# Nanobody side chains at a mixed surface of ArdA

The site considered here, on the antirestriction protein ArdA from Bacteroidales, mixes aromatic and aliphatic side chains with carboxylates and stretches of loop backbone. A binder has to cover the greasy parts without leaving the polar groups buried and unpaired.

Target sequence, possibly a single domain of the protein: MQEMVLTSPKSAHKSMKEQFESVSSYIVDYLWDQPAIYCGTYKKYNEGSLFGAWLDLRTFDSYEEFIDVCKQLHADEEDPELMFQDYQCFPAEWYSESCMDEEVFDKIIAFIQMDDDKQKAFKAYVSATGDDSISDFEDSYEGEYDSEEDFATHIVNECYDLERMMGNLSYYFDYKAFARDLFISDYIFEDGYVFRR

Starting nanobody (VHH): QVQLQESGGGLVQAGGSLRLSCAASGNNDFIFTMGWYRQAPGKERELVAGIGYSGRTKYADSVKGRFTISRDNAKNTVYLQMNSLKPEDTAVYYCAVYIQDLENPPDTYDYWGQGTQVTVSS

Co-folded model of the target and the binder:
């Protein structure tokens, strides 16, 4: 059996350029902050090569497509063991050097498709609760409010009829005290975002 | 090492057109993205337009519909067609490129041209 003989350093540069070109529509543009992950392999890393690419996570429609692109980038390896060497613009809790499973990928894609305000709300939720479930966030998210008292006023207006319950005494209702009680037991206020406990 | 040669600037009356060109030469590592920035006196440098290797483009809102960016990957050259020019477009226009260092990936570099003056008279 004849082994393939590697060509000169000039040909090696062309091979790397050809590999980058094969996935060029998925590579970050560097003119924009982009949700992205750097995809190399353990084989190349162990041989002293950091060859890989920053892949723009907004360009993938599915986990299968993402994995296929990673394998195409490293098509010189028969069965590449992917090594994700860096990431940006998604929660650190979802980054792993050694793997990206479909459940985590789907969470990342759901996060990056949120508008800026919803992304900030989700980050506040994770910071306040430690829970990174998209469905738990969506089930508990009550909206953005200027203050705890502003939210308490909203709850009173939407859920109670103070005038019917208290008559003229409703004018003296202590919204600040009510807000304090709500946020001790029933709600979380983080960075202007409100969540149910 | 990469050198950028800009051309196409100058003086033009409002409503006129100019076409800027920027050719990258030298090491010829992989050029991901090419773009144009501008800086008017007393203002910060701002992105005007950018184009990725695959042809994906981004434009500043102020130039959308009037300016068109394109690139020729074989020549490592980026073009900015500027139509319906306004006095507000007066600035020094800078070419920028973002390059993957093929000898030391994942390192990337940005290189900047010297700038070309565009002046739009009313």
């Amino acid at each position: 059996m004849q082994e393939m003989v590697l060509t000169s350093p000039k040909s090696a540069h062309k091979s790397m350029k050809e590999q980058f070109e094969s996935v060029s529509s998925y590579i970050v543009d560097y003119l924009w902050d982009q949700p992205a992950i750097y995809c190399g392999t353990y084989k190349k890393y162990n041989e002293g090569s950091l060859f890989g690419a920053w892949l723009d996570l907004r360009t993938f429609d599915s986990y299968e497509e993402f994995i296929d692109v990673c394998k195409q980038l490293h098509a010189d390896e028969e069965d590449p063991e992917l090594m994700f060497q860096d990431y940006q613009c998604f929660p650190a809790e979802w980054y792993s050097e050694s793997c990206m499973d479909e459940e985590v990928f789907d969470k990342i894609i759901a996060f990056i498709q949120m508008d800026d305000d919803k992304q900030k709300a989700f980050k506040a939720y994770v910071s306040a609760t430690g829970d990174d479930s998209i469905s738990d966030f969506e089930d508990s998210y009550e909206g953005e409010y200027d203050s705890e008292e502003d939210f308490a006023t909203h709850i009173v207006n939407e859920c109670y009829d103070l005038e019917r319950m208290m008559g003229n005494l409703s004018y003296y209702f202590d919204y600040k005290a009510f807000a304090r009680d709500l946020f001790i037991s029933d709600y979380i206020f983080e960075d202007g975002y409100v969540f149910r406990r | 090492q990469v050198q950028l040669q800009e051309s196409g600037g100058g003086l033009v009356q409002a409503g006129g057109s100019l076409r800027l060109s920027c050719a990258a030469s030298g090491n010829n590592d992989f050029i991901f993205t090419m773009g144009w920035y501008r800086q008017a006196p007393g203002k910060e440098r701002e992105l005007v337009a950018g184009i990725g290797y695959s042809g994906r483009t981004k434009y500043a809102d102020s130039v959308k519909g009037r300016f068109t960016i394109s690139r020729d990957n074989a020549k490592n050259t980026v073009y900015l067609q500027m139509n319906s020019l306004k006095p507000e477009d007066t600035a020094v226009y800078y070419c920028a490129v973002y390059i993957q260092d093929l000898e030391n990936p994942p390192d990337t570099y940005d290189y900047w041209g010297q700038g070309t003056q565009v002046t739009v008279s009313s």

Numbering runs sequentially along each chain and follows no antibody scheme. All structures are computed, and each change in binding is a model's estimate for that variant's interface, with nothing measured. Every step mutates the baseline, the best design up to that point, and is compared with it.

## 1. L102->R

Binder L102, in CDR3, rests on the target's helical M16, K17 and F20. The calculation disfavors arginine, and the baseline stays.

The pose shifts, with R102 lying against target Y38, Y45, L50 and Q85. CDR1 trades some packing partners, and binder R56 loses its salt bridge to target D56. A charged side chain probably suits the largely nonpolar helix face less well than leucine.

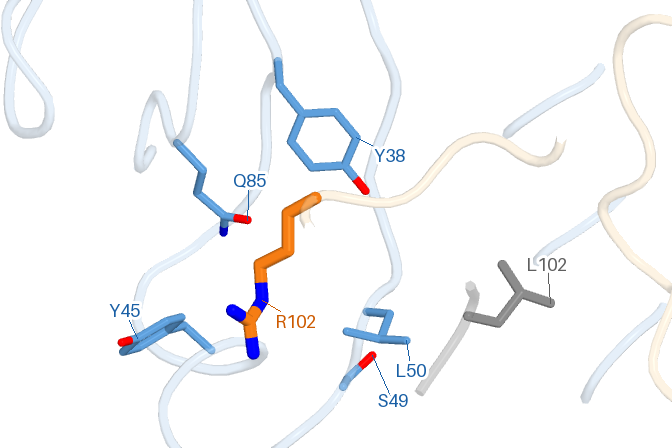
L102->R near target Y38, Y45, L50 and Q85, with the old binder laid onto the new pose, the old side chain gray, the new one orange and target residues blue. Here and below, any dashes link polar atoms that lie close in one sampled model; the text follows the consensus of the predictions, so the two can differ.

## 2. G50->R/Y53->K

In CDR2, binder G50 grazes target L31 and W32, while binder Y53 packs against target S24. The result is a large predicted loss, and the pair is dropped.

The model finds no reliable pose. Arginine may not fit where glycine sat, or lysine may be a poor substitute for the ring.

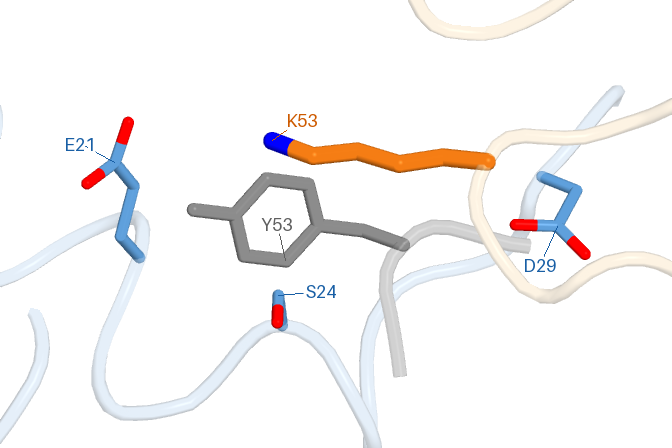
Y53->K with target E21, S24 and D29.

## 3. L102->Y/P106->K

Binder L102 covers target M16, K17 and F20, and binder P106, also in CDR3, touches target Y38 and L50. The score is essentially unchanged, so neither mutation is kept.

Y102 retains the helix contacts and adds target F51. K106 packs on target Y38 and Q85 and hydrogen bonds to the Q85 backbone. An aromatic ring seems able to do leucine's job.

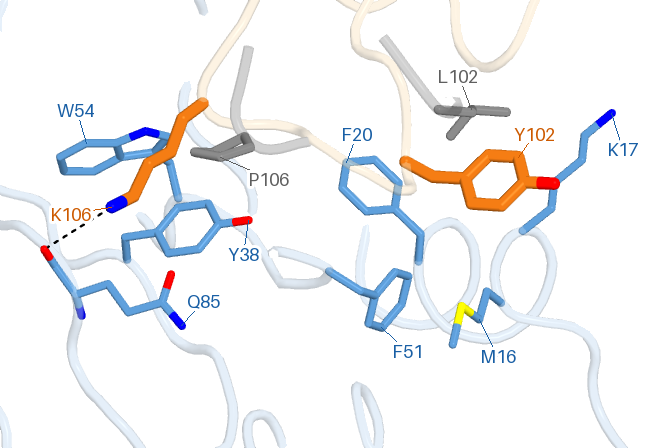
L102->Y/P106->K with target M16, K17, F20, Y38, F51 and Q85.

## 4. G50->L/P106->D

Binder G50 lies at the edge of target L31 and W32, and binder P106 sits on target Y38 and L50. This variant is far inferior by the score and is discarded.

No dependable pose emerges. Both variants that enlarge binder G50 fare badly, which suggests crowding, although aspartate could also be unwelcome near target D86.

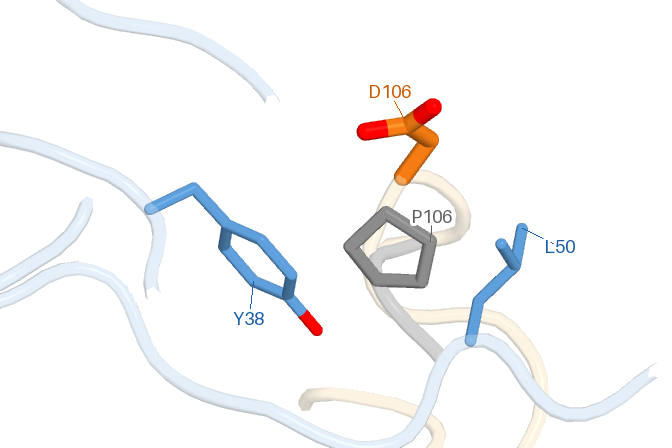
P106->D with target Y38 and L50.

## 5. P105->G

Binder P105, in CDR3, packs against the target's loop residues L50 and F51. Glycine brings a predicted gain and enters the baseline.

G105 only brushes target Y38 and L50, but the pose shifts. Binder Q100 now hydrogen bonds to target Y38 and the backbone of target G52. Binder P106 leaves target L50 and makes a backbone hydrogen bond to target W54. Removing the rigid ring probably lets CDR3 settle where its polar groups find partners.

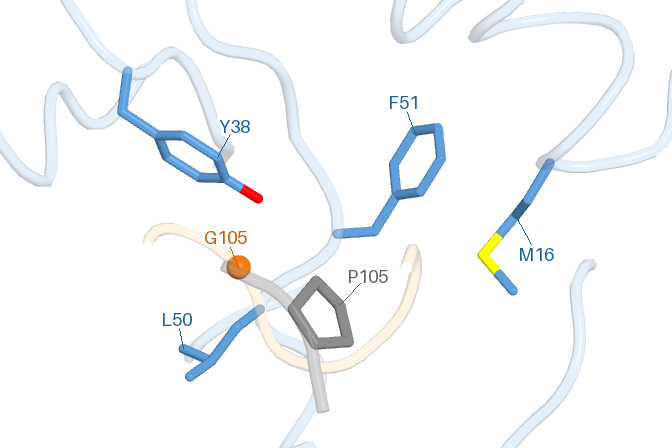
P105->G with target M16, Y38, L50 and F51.

## 6. Y53->F

Binder Y53 leans on the target's helical S24. The predicted effect is neutral, and tyrosine stays.

F53 packs the same way, so the hydroxyl appears dispensable here. Elsewhere, binder S54 gains a hydrogen bond to target D29, while binder R56 comes close to the like charge of target R58.

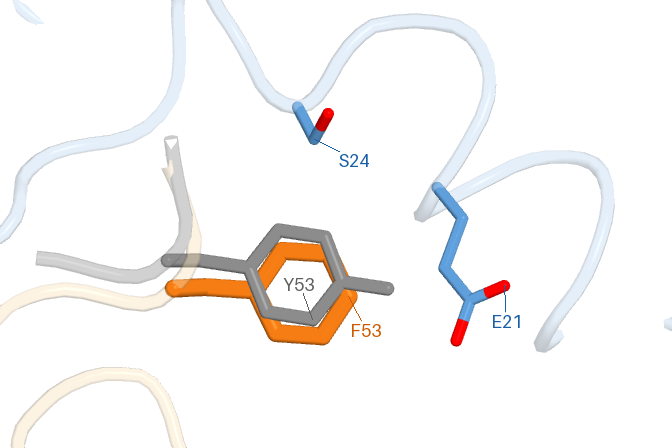
Y53->F with target E21 and S24.

## 7. S54->A/E103->G

Binder S54, in CDR2, skims target S24 and S25. Binder E103, in CDR3, packs on target M16 and shares a backbone hydrogen bond with target L50. The calculation favors the pair, and both are carried forward.

A54 remains peripheral, and G103 gives up M16 but keeps the L50 bond. The backbone of binder G105 now bonds to target Y38 and the L50 backbone, and binder R56 bonds to the target's S25 backbone. A more flexible CDR3 may fit the target loop more closely, but neither mutation is tested alone.

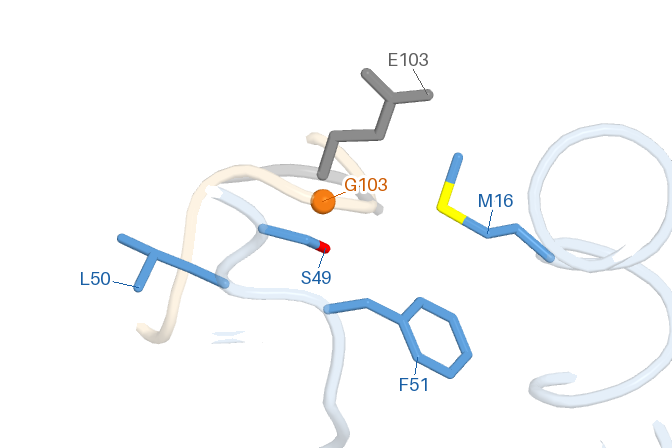
E103->G with target M16, S49, L50 and F51.

## 8. F32->I/T108->I

Binder F32 in CDR1 and binder T108 in CDR3 both touch target Y30. The double mutant is superior by the score and becomes the baseline.

I32 packs against target F20 and I27, while I108 stays on Y30. Branched hydrocarbon plausibly fits this nonpolar cluster better than a broad ring and a hydroxyl do, though the credit cannot be divided.

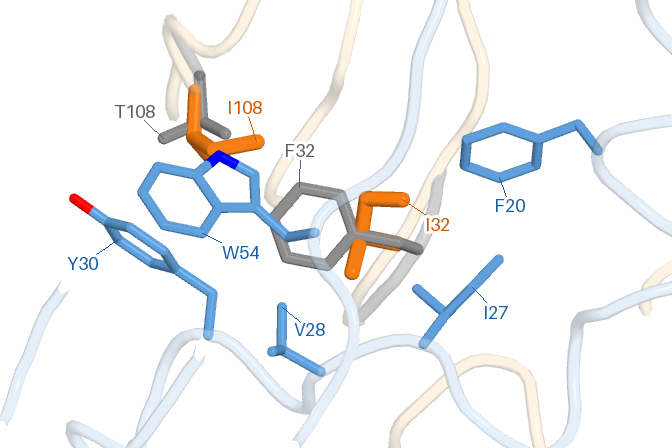
F32->I/T108->I with target F20, I27, V28, Y30 and W54.

## 9. G105->R/I108->V

The backbone of binder G105 hydrogen bonds to target Y38 and L50, and binder I108 packs on target Y30. The predicted effect is strongly negative, so the baseline holds.

R105 loses both bonds and hardly reaches L50, and binder P106 loses contact with target D86. V108 still meets Y30. This points to arginine disturbing a loop shape that glycine allows, although valine may contribute.

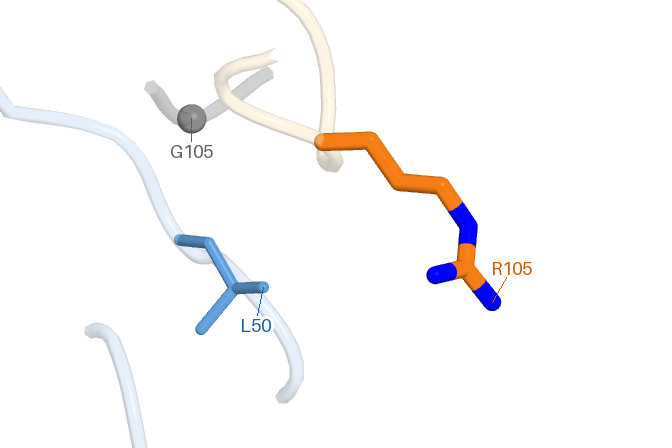
G105->R with target L50, the old binder laid onto the new pose.

## 10. N104->Y/P106->R

In CDR3, binder N104 has only a glancing contact with target L50. Binder P106 packs on target Y38, W54 and D86, with a backbone hydrogen bond to W54. The calculation shows no preference, and the pair is left out.

Y104 remains marginal. R106 keeps proline's contacts and adds a salt bridge to D86, whose benefit may be offset by the cost of desolvating the charges.

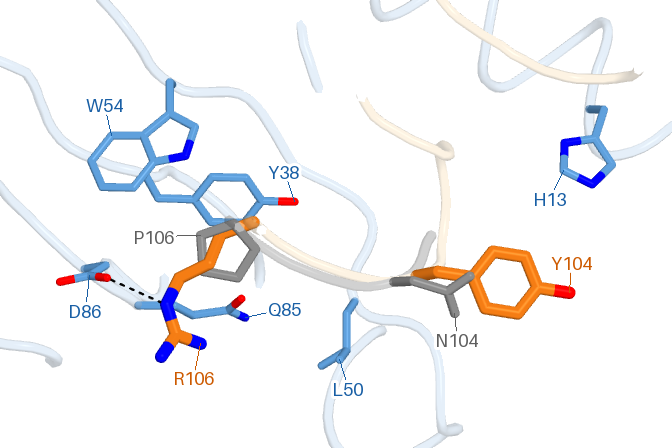
N104->Y/P106->R with target Y38, L50, W54, Q85 and D86.

## 11. T57->D

Binder T57, in CDR2, lies just within reach of target W32. There is no predicted gain or loss, and threonine is retained.

D57 has no stable partner, as expected of a peripheral position. Binder T33 moves its hydrogen bond from the target's Y30 backbone to that of D29 and leaves target L31. Binder K58 leaves target W32, while binder I32 picks up target V28.

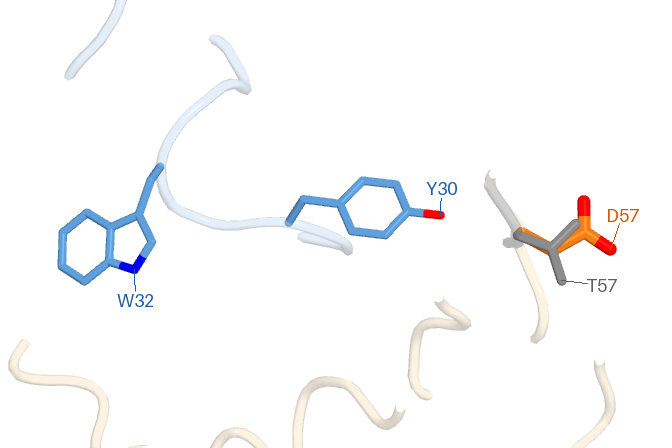
T57->D with target Y30 and W32.

## 12. G52->A

Binder G52, in CDR2, makes faint contact with target D29 and W32. Alanine is level with it by the score and is not adopted.

A52 just grazes D29. Binder T33 again switches to the D29 backbone, binder R56 loses some contacts, and binder K58 bonds to the target's L31 backbone. A methyl group apparently fits, with small rearrangements.

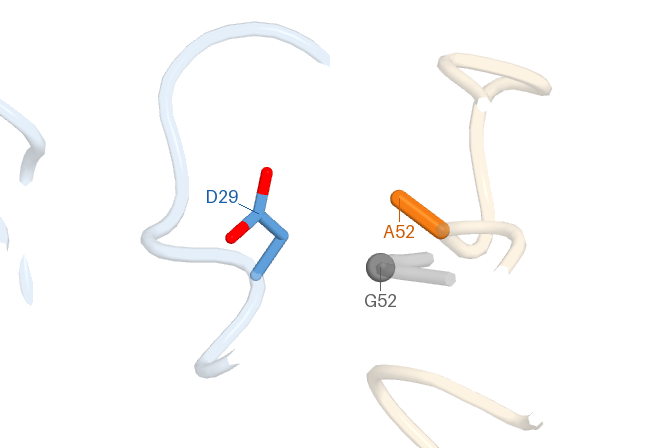
G52->A with target D29.

## 13. T33->S/N104->Y

Binder T33, in CDR1, hydrogen bonds to the target's Y30 backbone and packs on target L31 and W32. Binder N104 brushes target L50. The predicted effect is negligible, leaving the baseline in place.

S33 has only slight contact with target D29 and Y30, and Y104 is again marginal. The contacts do not explain why losing threonine's interactions costs so little.

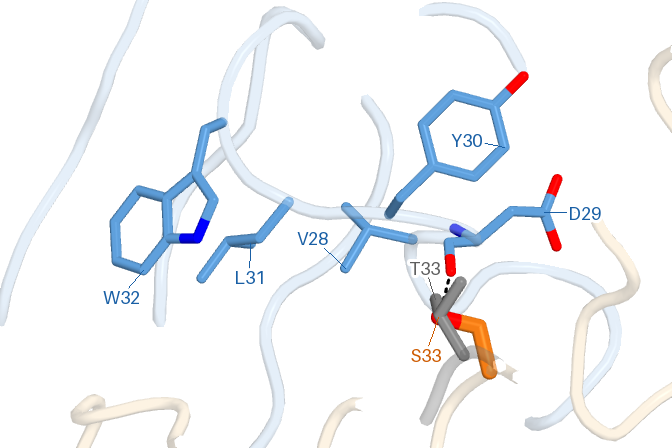
T33->S with target D29, Y30, L31 and W32.

## 14. F30->M/G103->A

Binder F30, in CDR1, covers target F20 and E21, and binder G103 pairs its backbone with that of target L50. The calculation rates this variant about equal, so it goes no further.

M30 packs on target K17 and F20. A103 keeps the backbone bond and touches target M16, while binder T33 and K58 change partners. Methionine seems to supply adequate nonpolar cover, and position 103 appears to have room for a methyl.

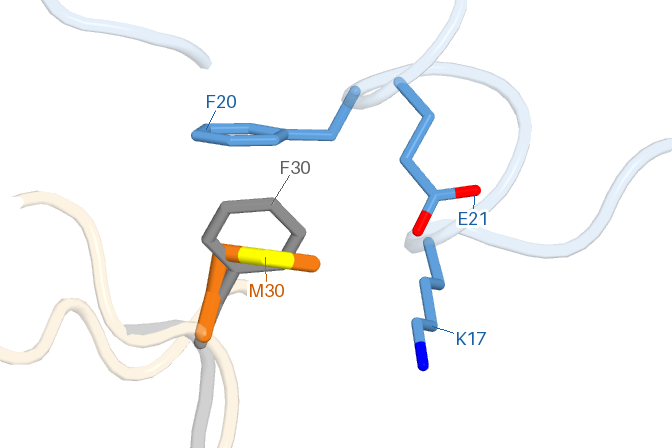
F30->M with target K17, F20 and E21.

## 15. G52->L/Y98->G

Binder G52 sits near target D29 and W32, and binder Y98, in CDR3, packs against target Y30 and L31. The calculation strongly disfavors the pair, which is set aside.

The model cannot place this binder with confidence. Leucine may overfill a space that accepts alanine, and removing tyrosine strips away a broad packing surface. Either could be responsible.

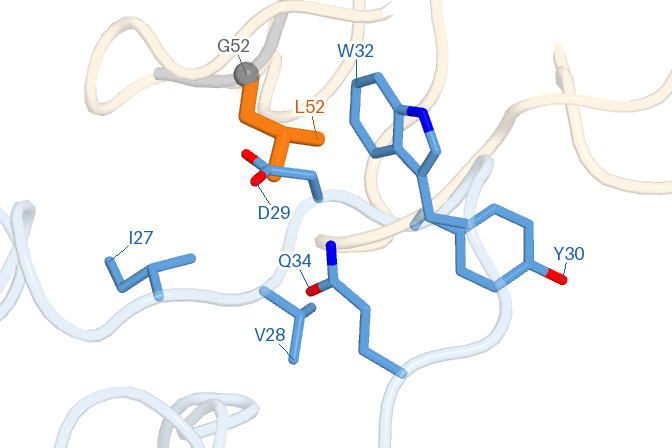
G52->L with target I27, D29, Y30 and W32, the variant laid onto the earlier design's pose.

## 16. Y53->D/L102->T

Binder Y53 packs on target S24 and by now hydrogen bonds to target E21. Binder L102 rests on target K17 and F20. A large predicted loss follows, and the baseline stands.

D53 scarcely meets S24, and T102 leaves the helix for light contact with target L50 and F51. Binder G103 and G105 lose their backbone bonds to L50, and binder F30 loses E21. Both replacements are smaller and more polar, which probably weakens the cover on the helix, and aspartate may also repel E21.

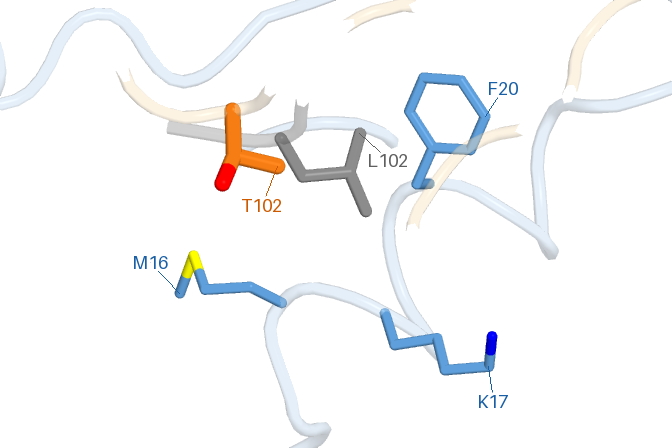
L102->T with target M16, K17 and F20.

## 17. I32->L/I108->L

Binder I32 packs on target F20 and I27, and binder I108 on target Y30. The leucine pair is inferior by the score, so both isoleucines remain.

L32 keeps only F20, and L108 leaves Y30 and merely grazes target W32. Binder T33 loses its bond to the Y30 backbone, though binder L102 regains target M16. Since leucine and isoleucine are isomers, the position of the branch probably matters at one or both sites.

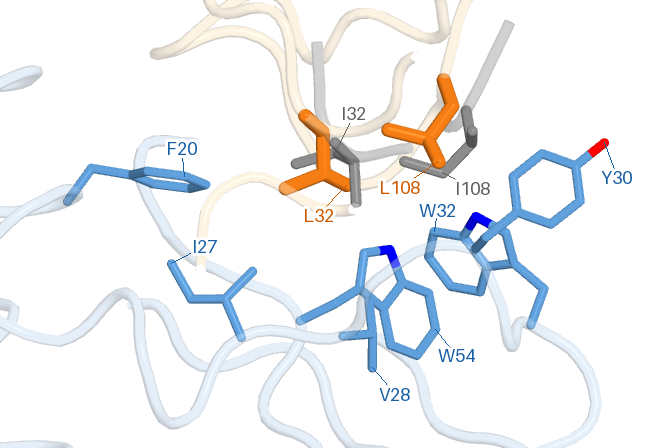
I32->L/I108->L with target F20, I27, Y30 and W32.

## The resulting design

The best design is the baseline from step 8, carrying F32->I/S54->A/E103->G/P105->G/T108->I. It shows a large predicted gain over the start, with a moderately confident interface.

Final sequence: QVQLQESGGGLVQAGGSLRLSCAASGNNDFIITMGWYRQAPGKERELVAGIGYAGRTKYADSVKGRFTISRDNAKNTVYLQMNSLKPEDTAVYYCAVYIQDLGNGPDIYDYWGQGTQVTVSS

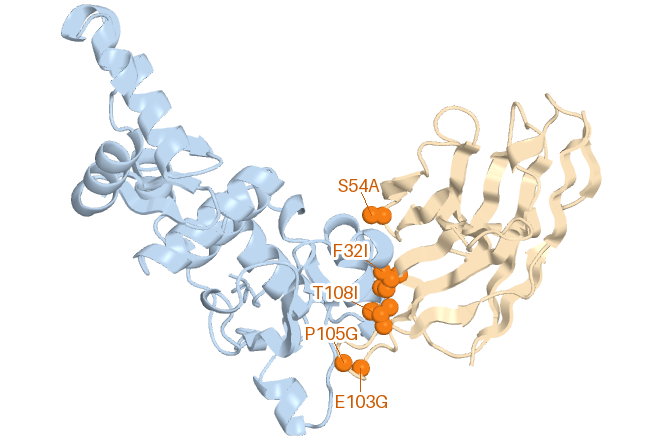
The whole final complex, with the target pale blue, the binder pale orange and the side chains that differ from the start as orange spheres.

## What the predictions favor at this site

The predictions favor substantial nonpolar side chains along the target helix around F20: phenylalanine or methionine at binder 30, a ring at 53, and leucine or tyrosine at 102. Against target F20, I27 and Y30, they prefer the isoleucine pair at binder 32 and 108. Binder Y98 covers target Y30 and L31, and binder R56 pairs with target D29, though neither is tested alone.

Near target Y38, L50 and W54, the modelled interface relies on hydrogen bonds from binder Q100 and the CDR3 backbone. Glycine at binder 105 is the only mutation to give a predicted gain by itself, and a small residue suits 103. Binder 106 accepts proline or a basic residue, and the mutations tried at 57 and 104 bring no predicted benefit.

The calculations argue against arginine at binder 102. Less certainly, because the mutations come in pairs, they argue against bulk at 50, 52 and 105, charge at 53, aspartate at 106, threonine at 102 and removal of the ring at 98.